Researcher: The target is Selenoprotein W-related protein: MHVDIEYCVPCGLRDHAIDLQTALLDEYGRDLDGVRLTPDHGGVFRVAADGETVWDKDEEGSIDVDAIVSRIGE

The starting binder is an antibody Fv: VH: QVQLVQSGAEVKKPGSSVKVSCKASGGTVNNAVVSWVRQAPGQGLEYLGYIFQLDDVINYNEKFKGRVTITADKSTSTAYMELSSLRSEDTAVYYCARGGDDGGSYHIPMGVWGQGTMVTVSS VL: DVVMTQSPLSLPVTLGQPASISCRSSQSVQDSLGNNLLNWFQQRPGQSPRRLIYKASNRDSGVPDRFSGSGSGTDFTLKISRVEAEDVGVYYCMQYMHVPFTFGQGTKLEIK

Predicted complex (target, then binder):
Amino acid sequence: MHVDIEYCVPCGLRDHAIDLQTALLDEYGRDLDGVRLTPDHGGVFRVAADGETVWDKDEEGSIDVDAIVSRIGE
Amino acid sequence: QVQLVQSGAEVKKPGSSVKVSCKASGGTVNNAVVSWVRQAPGQGLEYLGYIFQLDDVINYNEKFKGRVTITADKSTSTAYMELSSLRSEDTAVYYCARGGDDGGSYHIPMGVWGQGTMVTVSS
Amino acid sequence: DVVMTQSPLSLPVTLGQPASISCRSSQSVQDSLGNNLLNWFQQRPGQSPRRLIYKASNRDSGVPDRFSGSGSGTDFTLKISRVEAEDVGVYYCMQYMHVPFTFGQGTKLEIK
Repeated sequence: MHVDIEYCVPCGLRDHAIDLQTALLDEYGRDLDGVRLTPDHGGVFRVAADGETVWDKDEEGSIDVDAIVSRIGE
Repeated sequence: QVQLVQSGAEVKKPGSSVKVSCKASGGTVNNAVVSWVRQAPGQGLEYLGYIFQLDDVINYNEKFKGRVTITADKSTSTAYMELSSLRSEDTAVYYCARGGDDGGSYHIPMGVWGQGTMVTVSS
Repeated sequence: DVVMTQSPLSLPVTLGQPASISCRSSQSVQDSLGNNLLNWFQQRPGQSPRRLIYKASNRDSGVPDRFSGSGSGTDFTLKISRVEAEDVGVYYCMQYMHVPFTFGQGTKLEIK
């Protein structure tokens, strides 16, 4: 499974993206094929697993690392 | 404290290009948002674009697309802005501005400003 | 492009009195976490701009506490509780929720 984390650079969300990447690797390790960080703008924070969006900050209203990690394992 | 020092004033002819440098001391340019802004005499501020070199992100104001090139050199802690096909209306002070190093994150735009570079375009 | 509209454009103030500057955006600059991606800048005569406020309400280091920012979404205010002589200059708001980043027209604060 490939995970992609798209985050807003000028919003200061890079640290949130790195924290999520670390949490995913800590939880799943070698069960992941990779965790990509994709820098962007416009308030975005979006997480996709194998191209399917599993978390979008604008729809969920938050960045909840534990909830995202749990959802990925579903 | 980060300080940004820009290259000196330039007088250019229409149709030429100008490249303004912005050197950071007491910090770097590659791990922060570095923005370029201009101000024509007696006018307000106008955004040109930004670079975040660490993640290879560049954004240009579409008004200037094709004429503005923004780059950075990590080894010299220097950002550059080049404006081509100069016209008289490009006469302005050009500023670089970096994300802050205090109270805000390196990513939040325009926390530290250079001294400005006057570019005069005249025949 | 998101249009940032400041009012007033000219603001004469008596020393020691409060000042208030309004900034309105044509689109929301608030993200879903409640962050307002709006900065305030001061430009003193003959100087580079200086960031005063980031994320609508956070003072930068070294900015006097007589400066405060407030608002959300599309309506923002910069306040100076007691204007000092050194506060003379032009004040700009800027949004960075949307690209291109856009500034207000500026508000010229003068001592009267």

Where do they meet?

Modeller: Mostly at target loops around Pro10, His41 and Ser62, and at helical Arg14 and Lys57. Heavy-chain CDR-H2 covers target Val9, Arg14 and Pro39, with CDR-H3 beside Gly12. Light-chain CDR-L1 meets target Cys11 and Lys57, while CDR-L3 lies against Pro10 and His41 through Gly43. Numbering is sequential along each chain, not an antibody scheme. All structures and binding effects here are predicted, not measured.

Researcher: What comes of heavy-chain Asn59 to Ser with light-chain Asp31 to Tyr?

Modeller: The candidate is inferior by the score to the start, which remains our reference, the best design so far. The original residues only graze target His41 and Lys57, respectively. No reliable pose emerges, so contacts cannot explain the decline.

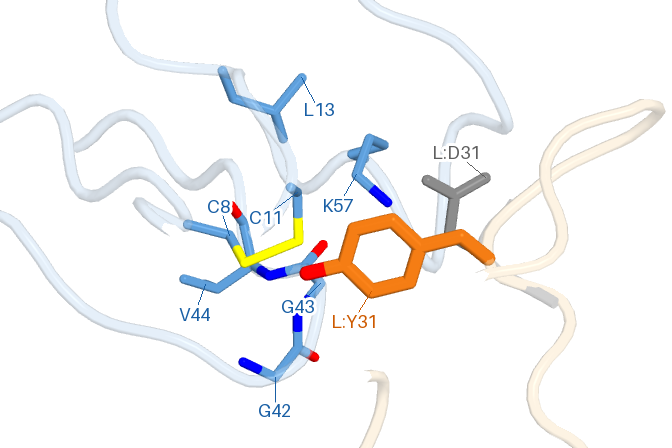
Light-chain Asp31 to Tyr is overlaid on the reference pose, old side chain gray and new orange, with target Cys11, Gly43 and Lys57 in blue. Dashes in these pictures mark polar contacts in a single prediction; some don't hold up in repeat predictions, and the text doesn't count them.

Researcher: And light-chain Ser32 to Tyr with light-chain Val99 to Gln?

Modeller: The calculation disfavors it. Light-chain Ser32 hydrogen-bonds to target Lys57 and Asp58, and light-chain Val99 rests against target His41. The new pose is uncertain, but tyrosine may be too large for serine's place.

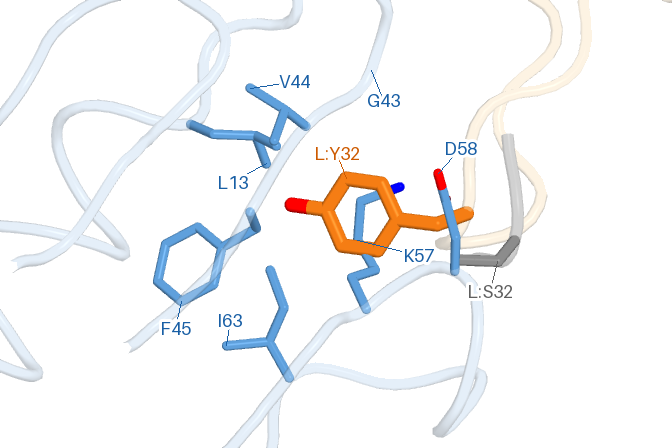
Light-chain Ser32 to Tyr is overlaid on the reference pose near target Lys57 and Asp58.

Researcher: Heavy-chain Phe52 to Asn with light-chain Asp31 to Lys?

Modeller: That is predicted to be harmful. Without a dependable pose, I can only infer that asparagine sacrifices the ring's packing on target Val9 and Arg14, while lysine brings a like charge toward target Lys57.

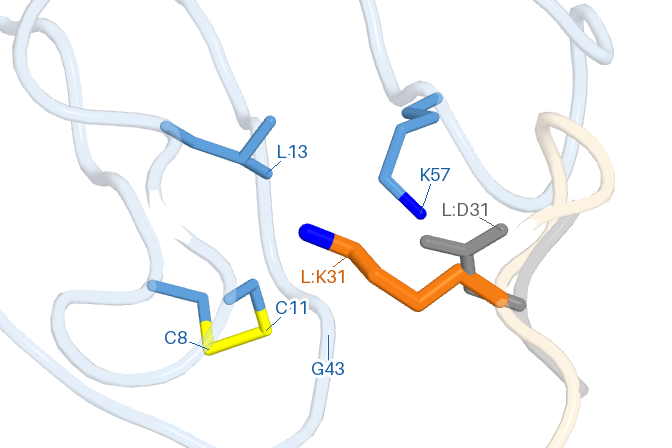
Light-chain Asp31 to Lys is overlaid on the reference pose near target Cys11 and Lys57.

Researcher: What about heavy-chain Val57 to Phe with light-chain Leu37 to Phe?

Modeller: The modelled interaction gets much stronger, and this becomes the reference. Where valine reaches only target Pro39, heavy-chain Phe57 also covers Val9, Asp40 and His41. Light-chain Phe37 keeps the contact with target Cys11. Elsewhere, light-chain Met97 gains a backbone hydrogen bond with target Gly42, and light-chain Leu33 leaves target Ile63. A ring spanning neighbouring target segments plausibly helps, though neither change is isolated.

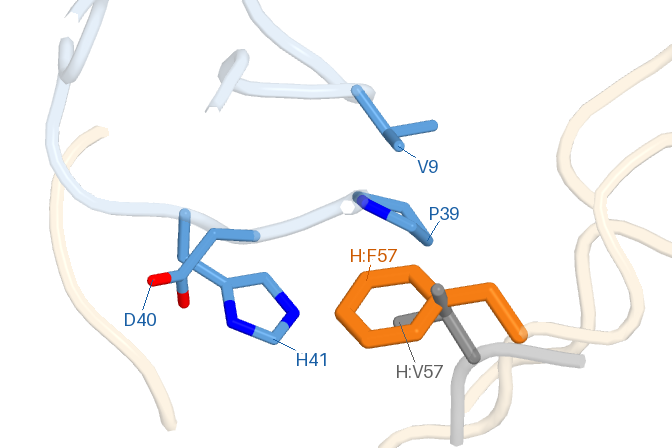
Heavy-chain Val57 to Phe appears with target Val9, Pro39, Asp40 and His41.

Researcher: Light-chain Ser32 to Trp with light-chain Val99 to Thr?

Modeller: It is far inferior by the score, with no trustworthy pose. Tryptophan probably cannot reproduce serine's hydrogen bonds to target Lys57 and Asp58, and threonine adds polarity where valine meets target His41.

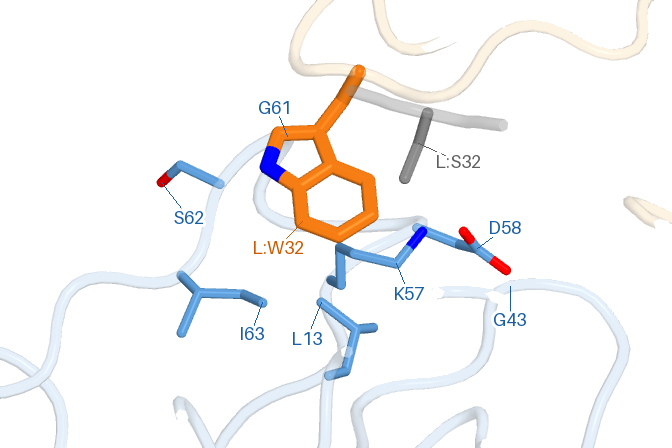
Light-chain Ser32 to Trp appears with target Lys57, Asp58 and Gly61.

Researcher: How does heavy-chain Asp55 to Glu fare with light-chain Ser32 to Arg?

Modeller: The calculation strongly disfavors it. The longer glutamate keeps the salt bridge to target Arg14 but loses the hydrogen bond to target Tyr7. Light-chain Arg32 merely leans on target Asp58, giving up serine's hydrogen bonds. New packing between heavy-chain Pro109 and target Pro10 apparently cannot compensate.

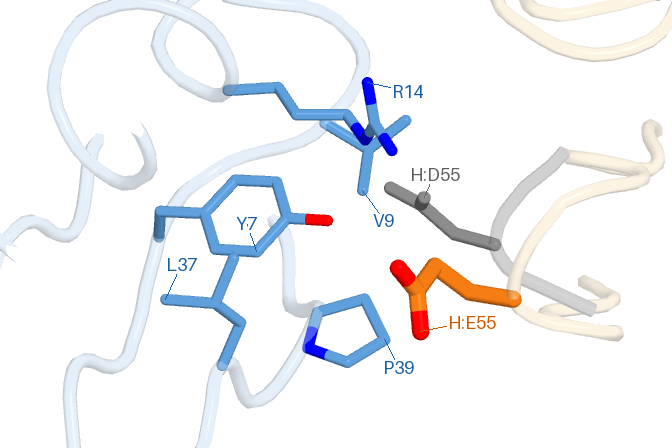
Heavy-chain Asp55 to Glu appears with target Tyr7, Arg14 and Pro39.

Researcher: And heavy-chain Asp55 to Phe with light-chain Ser32 to Asn?

Modeller: This is predicted to be very harmful. The pose is unresolved, but phenylalanine cannot supply aspartate's polar bonds to target Tyr7 and Arg14, and even asparagine may fit poorly in serine's place.

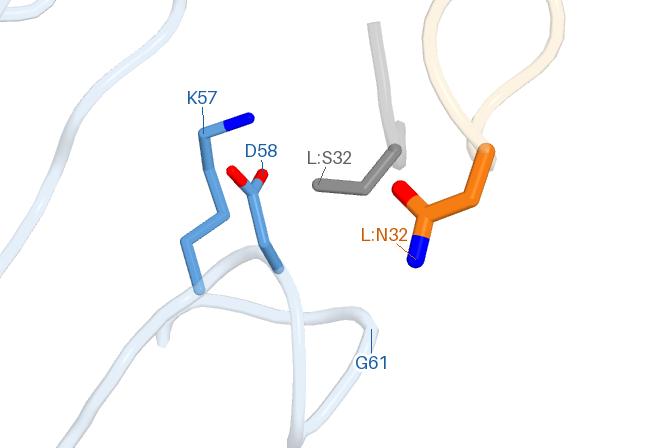
Light-chain Ser32 to Asn is overlaid on the reference pose near target Lys57, Asp58 and Gly61.

Researcher: Light-chain Asp31 to Glu with light-chain Val99 to Leu?

Modeller: The modelled interaction gets weaker. Either acid forms a salt bridge with target Lys57, and leucine, like valine, touches target His41. However, light-chain Met97 loses its bond to target Gly42 and contact with Gly43, and light-chain Phe101 leaves target Pro10. The longer side chains may displace CDR-L3.

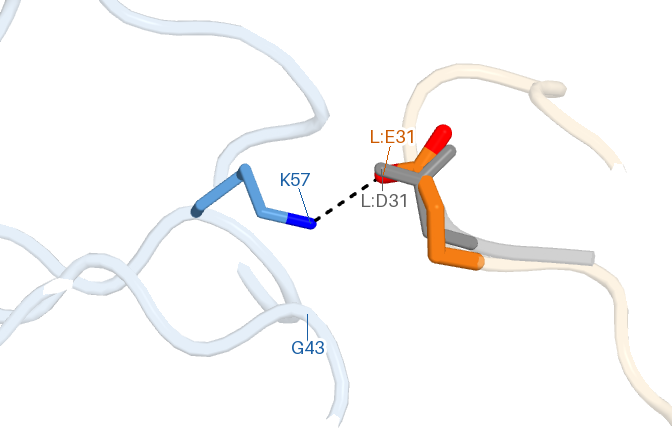
Light-chain Asp31 to Glu appears with target Gly43 and Lys57.

Researcher: What of heavy-chain Phe57 to Val with light-chain Met97 to Tyr?

Modeller: By the score, it is far inferior. Valine retreats to target Pro39 alone. Tyrosine still lies against target Gly42 and Gly43, but the backbone hydrogen bond disappears. Either loss could matter.

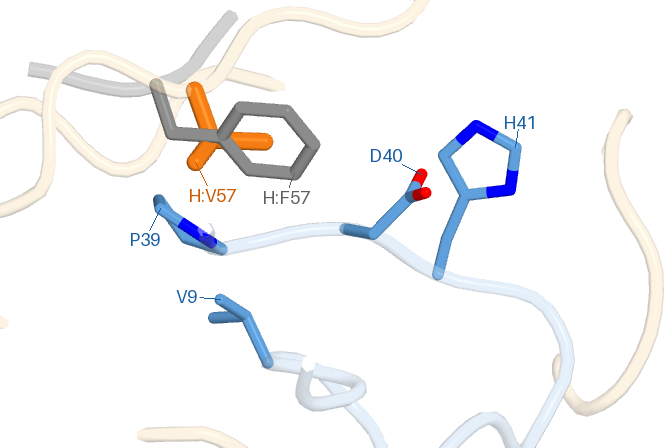
Heavy-chain Phe57 to Val appears with target Val9, Pro39 and His41.

Researcher: Light-chain Leu33 to Glu with light-chain Met97 to Leu?

Modeller: The calculation favors it, and both changes enter the reference. Glutamate preserves the packing on target Lys57 and Ser62 and adds a salt bridge to that lysine, a plausible source of the gain. Light-chain Leu97 keeps the bond to target Gly42 but no longer reaches Gly43. Light-chain Ser32 trades its hydrogen bond with target Asp58 for one to the Gly61 backbone.

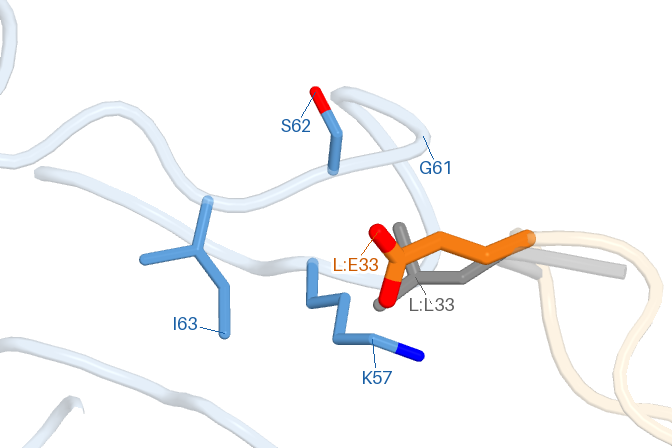
Light-chain Leu33 to Glu appears with target Lys57 and Ser62.

Researcher: How about heavy-chain Tyr50 to Leu with light-chain Ser32 to His?

Modeller: The pair is predicted to be harmful. Leucine loses tyrosine's hydrogen bond and packing with target His41. Light-chain His32 bonds to target Asp58 instead of Lys57 and Gly61, and light-chain Leu97 loses its backbone bond. Heavy-chain His107 gains hydrogen bonds to the target backbone at Pro10 and Gly12, seemingly too little in return.

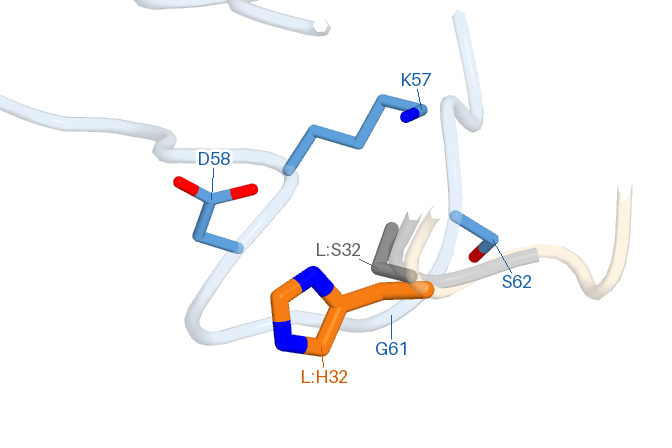
Light-chain Ser32 to His appears with target Lys57, Asp58 and Gly61.

Researcher: Heavy-chain Phe57 to Trp with light-chain Phe37 to Leu?

Modeller: The modelled interaction gets much weaker, and no pose is convincing. Tryptophan may overfill the patch between target Val9 and His41, while leucine may cover target Cys11 less well.

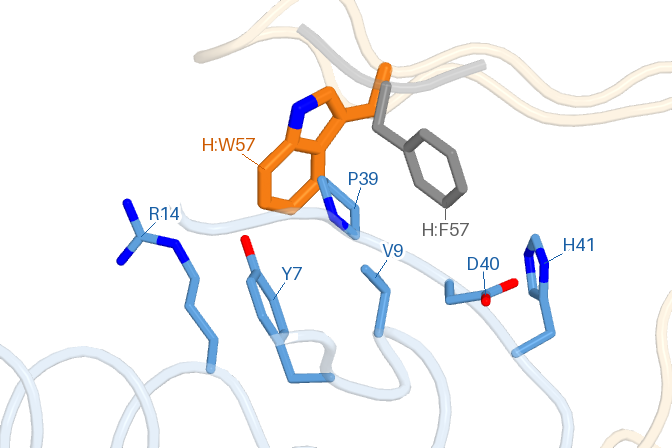
Heavy-chain Phe57 to Trp is overlaid on the reference pose near target Val9, Pro39 and His41.

Researcher: And heavy-chain Val33 to Leu with light-chain Leu97 to Phe?

Modeller: This candidate is superior by the score and becomes the reference. Light-chain Phe97 retains the backbone bond to target Gly42 and extends its packing to Gly43. Glycines leave backbone exposed, which may suit a flat ring. Heavy-chain Val33 only brushes target Val9, and its replacement has no consistent target contact, so its contribution is unclear.

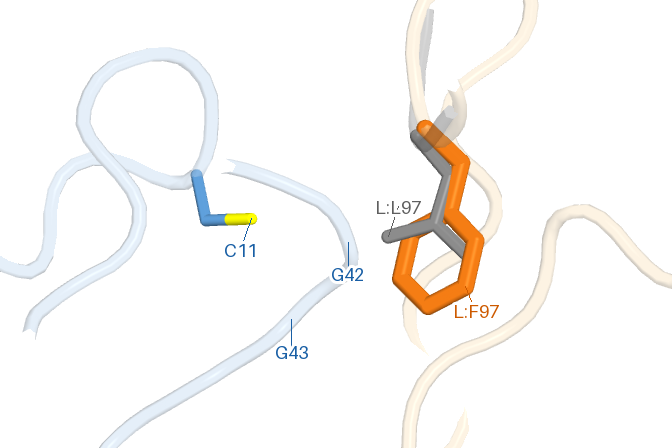
Light-chain Leu97 to Phe appears with target Cys11, Gly42 and Gly43.

Researcher: Light-chain Asp31 to Lys with light-chain Phe101 to Arg?

Modeller: It is heavily disfavored by the calculation. The geometry is uncertain, but lysine presumably turns the salt bridge with target Lys57 into repulsion, and arginine puts charge where a ring meets target Pro10.

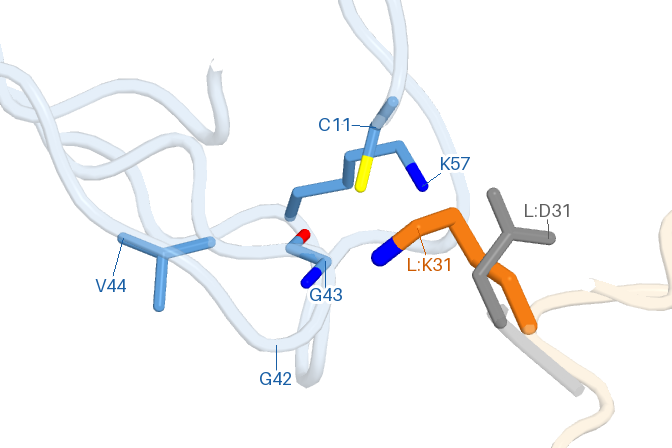
Light-chain Asp31 to Lys is overlaid on the reference pose near target Gly43 and Lys57.

Researcher: What happens with heavy-chain Leu54 to Glu and light-chain Phe37 to Trp?

Modeller: The modelled interaction weakens. Leucine packs against target Arg14, whereas glutamate hardly reaches it, so opposite charges do not guarantee a salt bridge. Tryptophan stays on target Cys11. Heavy-chain Leu33 gains contact with target Pro10, but light-chain Tyr96 loses it and heavy-chain Phe52 leaves target Val9, suggesting a disturbed fit.

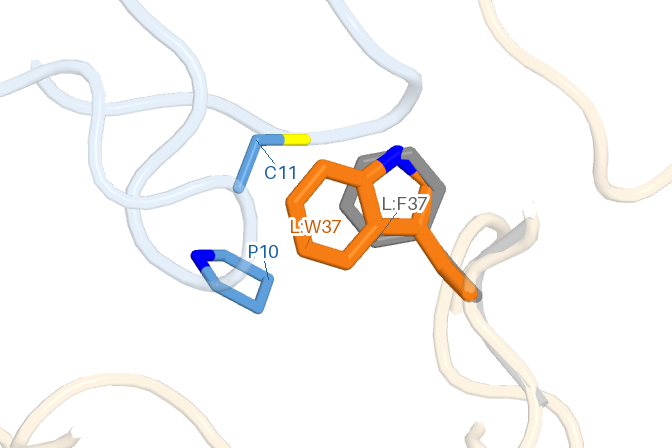
Light-chain Phe37 to Trp appears with target Pro10 and Cys11.

Researcher: Light-chain Glu33 to Tyr with light-chain Val99 to Leu?

Modeller: That is predicted to be very harmful. Tyrosine adds packing and a hydrogen bond at target Ile63 but forfeits the Lys57 salt bridge. Leucine still touches target His41, yet heavy-chain Tyr50 and Phe57 both lose that histidine, perhaps through crowding.

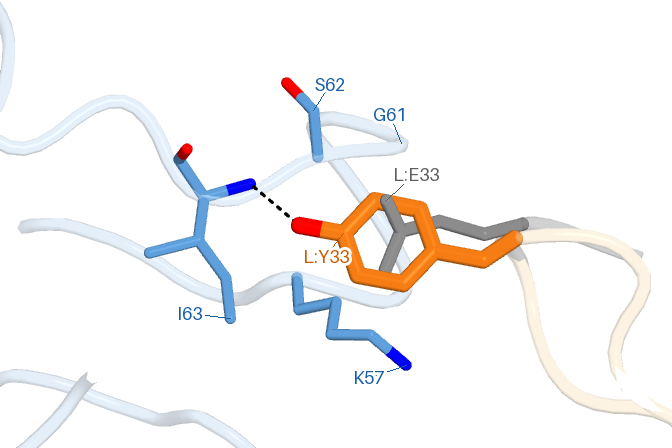
Light-chain Glu33 to Tyr appears with target Lys57, Ser62 and Ile63.

Researcher: And light-chain Glu33 to Arg with light-chain Phe97 to Val?

Modeller: It is inferior by the score. Arginine replaces the salt bridge to target Lys57 with a probably repulsive like charge. Valine keeps the backbone bond to target Gly42 but falls short of Gly43. Light-chain Ser32 also shifts from target Gly61 back to Asp58.

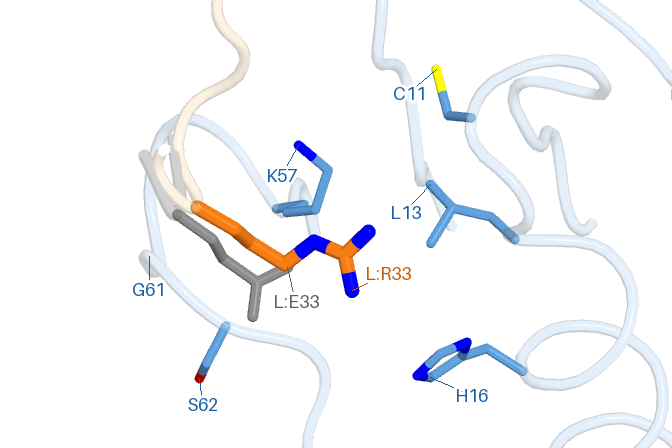
Light-chain Glu33 to Arg appears with target Lys57, Gly61 and Ser62.

Researcher: Heavy-chain Phe57 to Asp with light-chain Ser32 to Gln?

Modeller: The calculation disfavors it by a wide margin. Aspartate touches target Val9 and Pro39 but loses His41, as do heavy-chain Tyr50 and Asn59. Glutamine rests on target Gly61 without serine's hydrogen bonds. Extra heavy-chain packing on target Pro10 appears not to offset these losses.

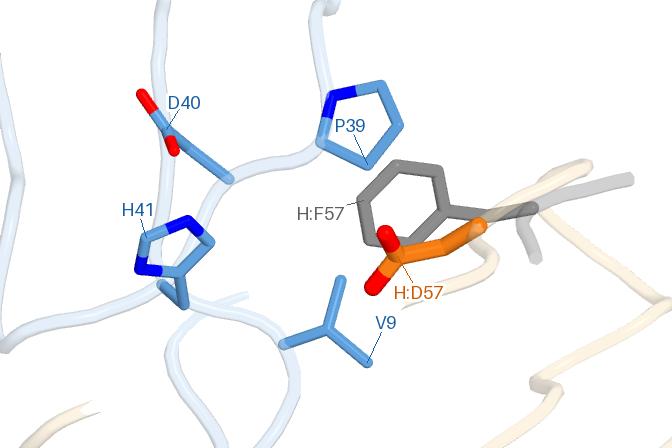
Heavy-chain Phe57 to Asp appears with target Val9, Pro39 and His41.

Researcher: Which design ranks highest overall?

Modeller: The one carrying heavy-chain Val33 to Leu and Val57 to Phe, with light-chain Leu33 to Glu, Leu37 to Phe and Met97 to Phe. It is far superior to the start by the score, and its interface is confidently predicted.

Its sequence is: VH: QVQLVQSGAEVKKPGSSVKVSCKASGGTVNNALVSWVRQAPGQGLEYLGYIFQLDDFINYNEKFKGRVTITADKSTSTAYMELSSLRSEDTAVYYCARGGDDGGSYHIPMGVWGQGTMVTVSS VL: DVVMTQSPLSLPVTLGQPASISCRSSQSVQDSEGNNFLNWFQQRPGQSPRRLIYKASNRDSGVPDRFSGSGSGTDFTLKISRVEAEDVGVYYCMQYFHVPFTFGQGTKLEIK

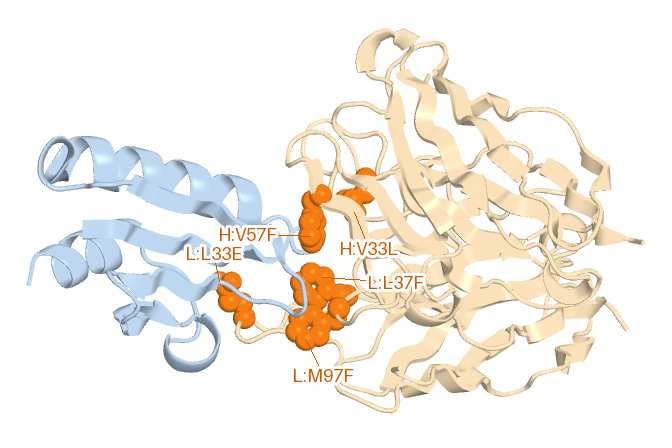
The final complex shows the target in pale blue and the binder in pale orange, with side chains that differ from the start as orange spheres.

Researcher: What does this target want from a binder?

Modeller: The changes come in pairs, so individual preferences are inferences. Around target Lys57, the predictions favor light-chain Asp31 and Glu33 as acidic partners, flanking the small, hydrogen-bonding Ser32. At target Arg14, they favor heavy-chain Asp55, a short acid that also bonds to target Tyr7, with nonpolar heavy-chain Phe52 and Leu54 alongside.

Elsewhere they favor rings: heavy-chain Phe57 across target Val9, Pro39 and His41, light-chain Phe97 over target Gly42 and Gly43, light-chain Phe37 on target Cys11, and light-chain Tyr96 and Phe101 on target Pro10. Heavy-chain Tyr50 and compact light-chain Val99 complete the setting for target His41.

The predictions argue against positive charge near target Lys57, anything larger at light-chain Ser32, and tryptophan at heavy-chain 57 or light-chain 37. Even modest lengthening of heavy-chain Asp55, light-chain Asp31 or light-chain Val99 appears only in disfavored candidates, so size seems to matter alongside chemistry.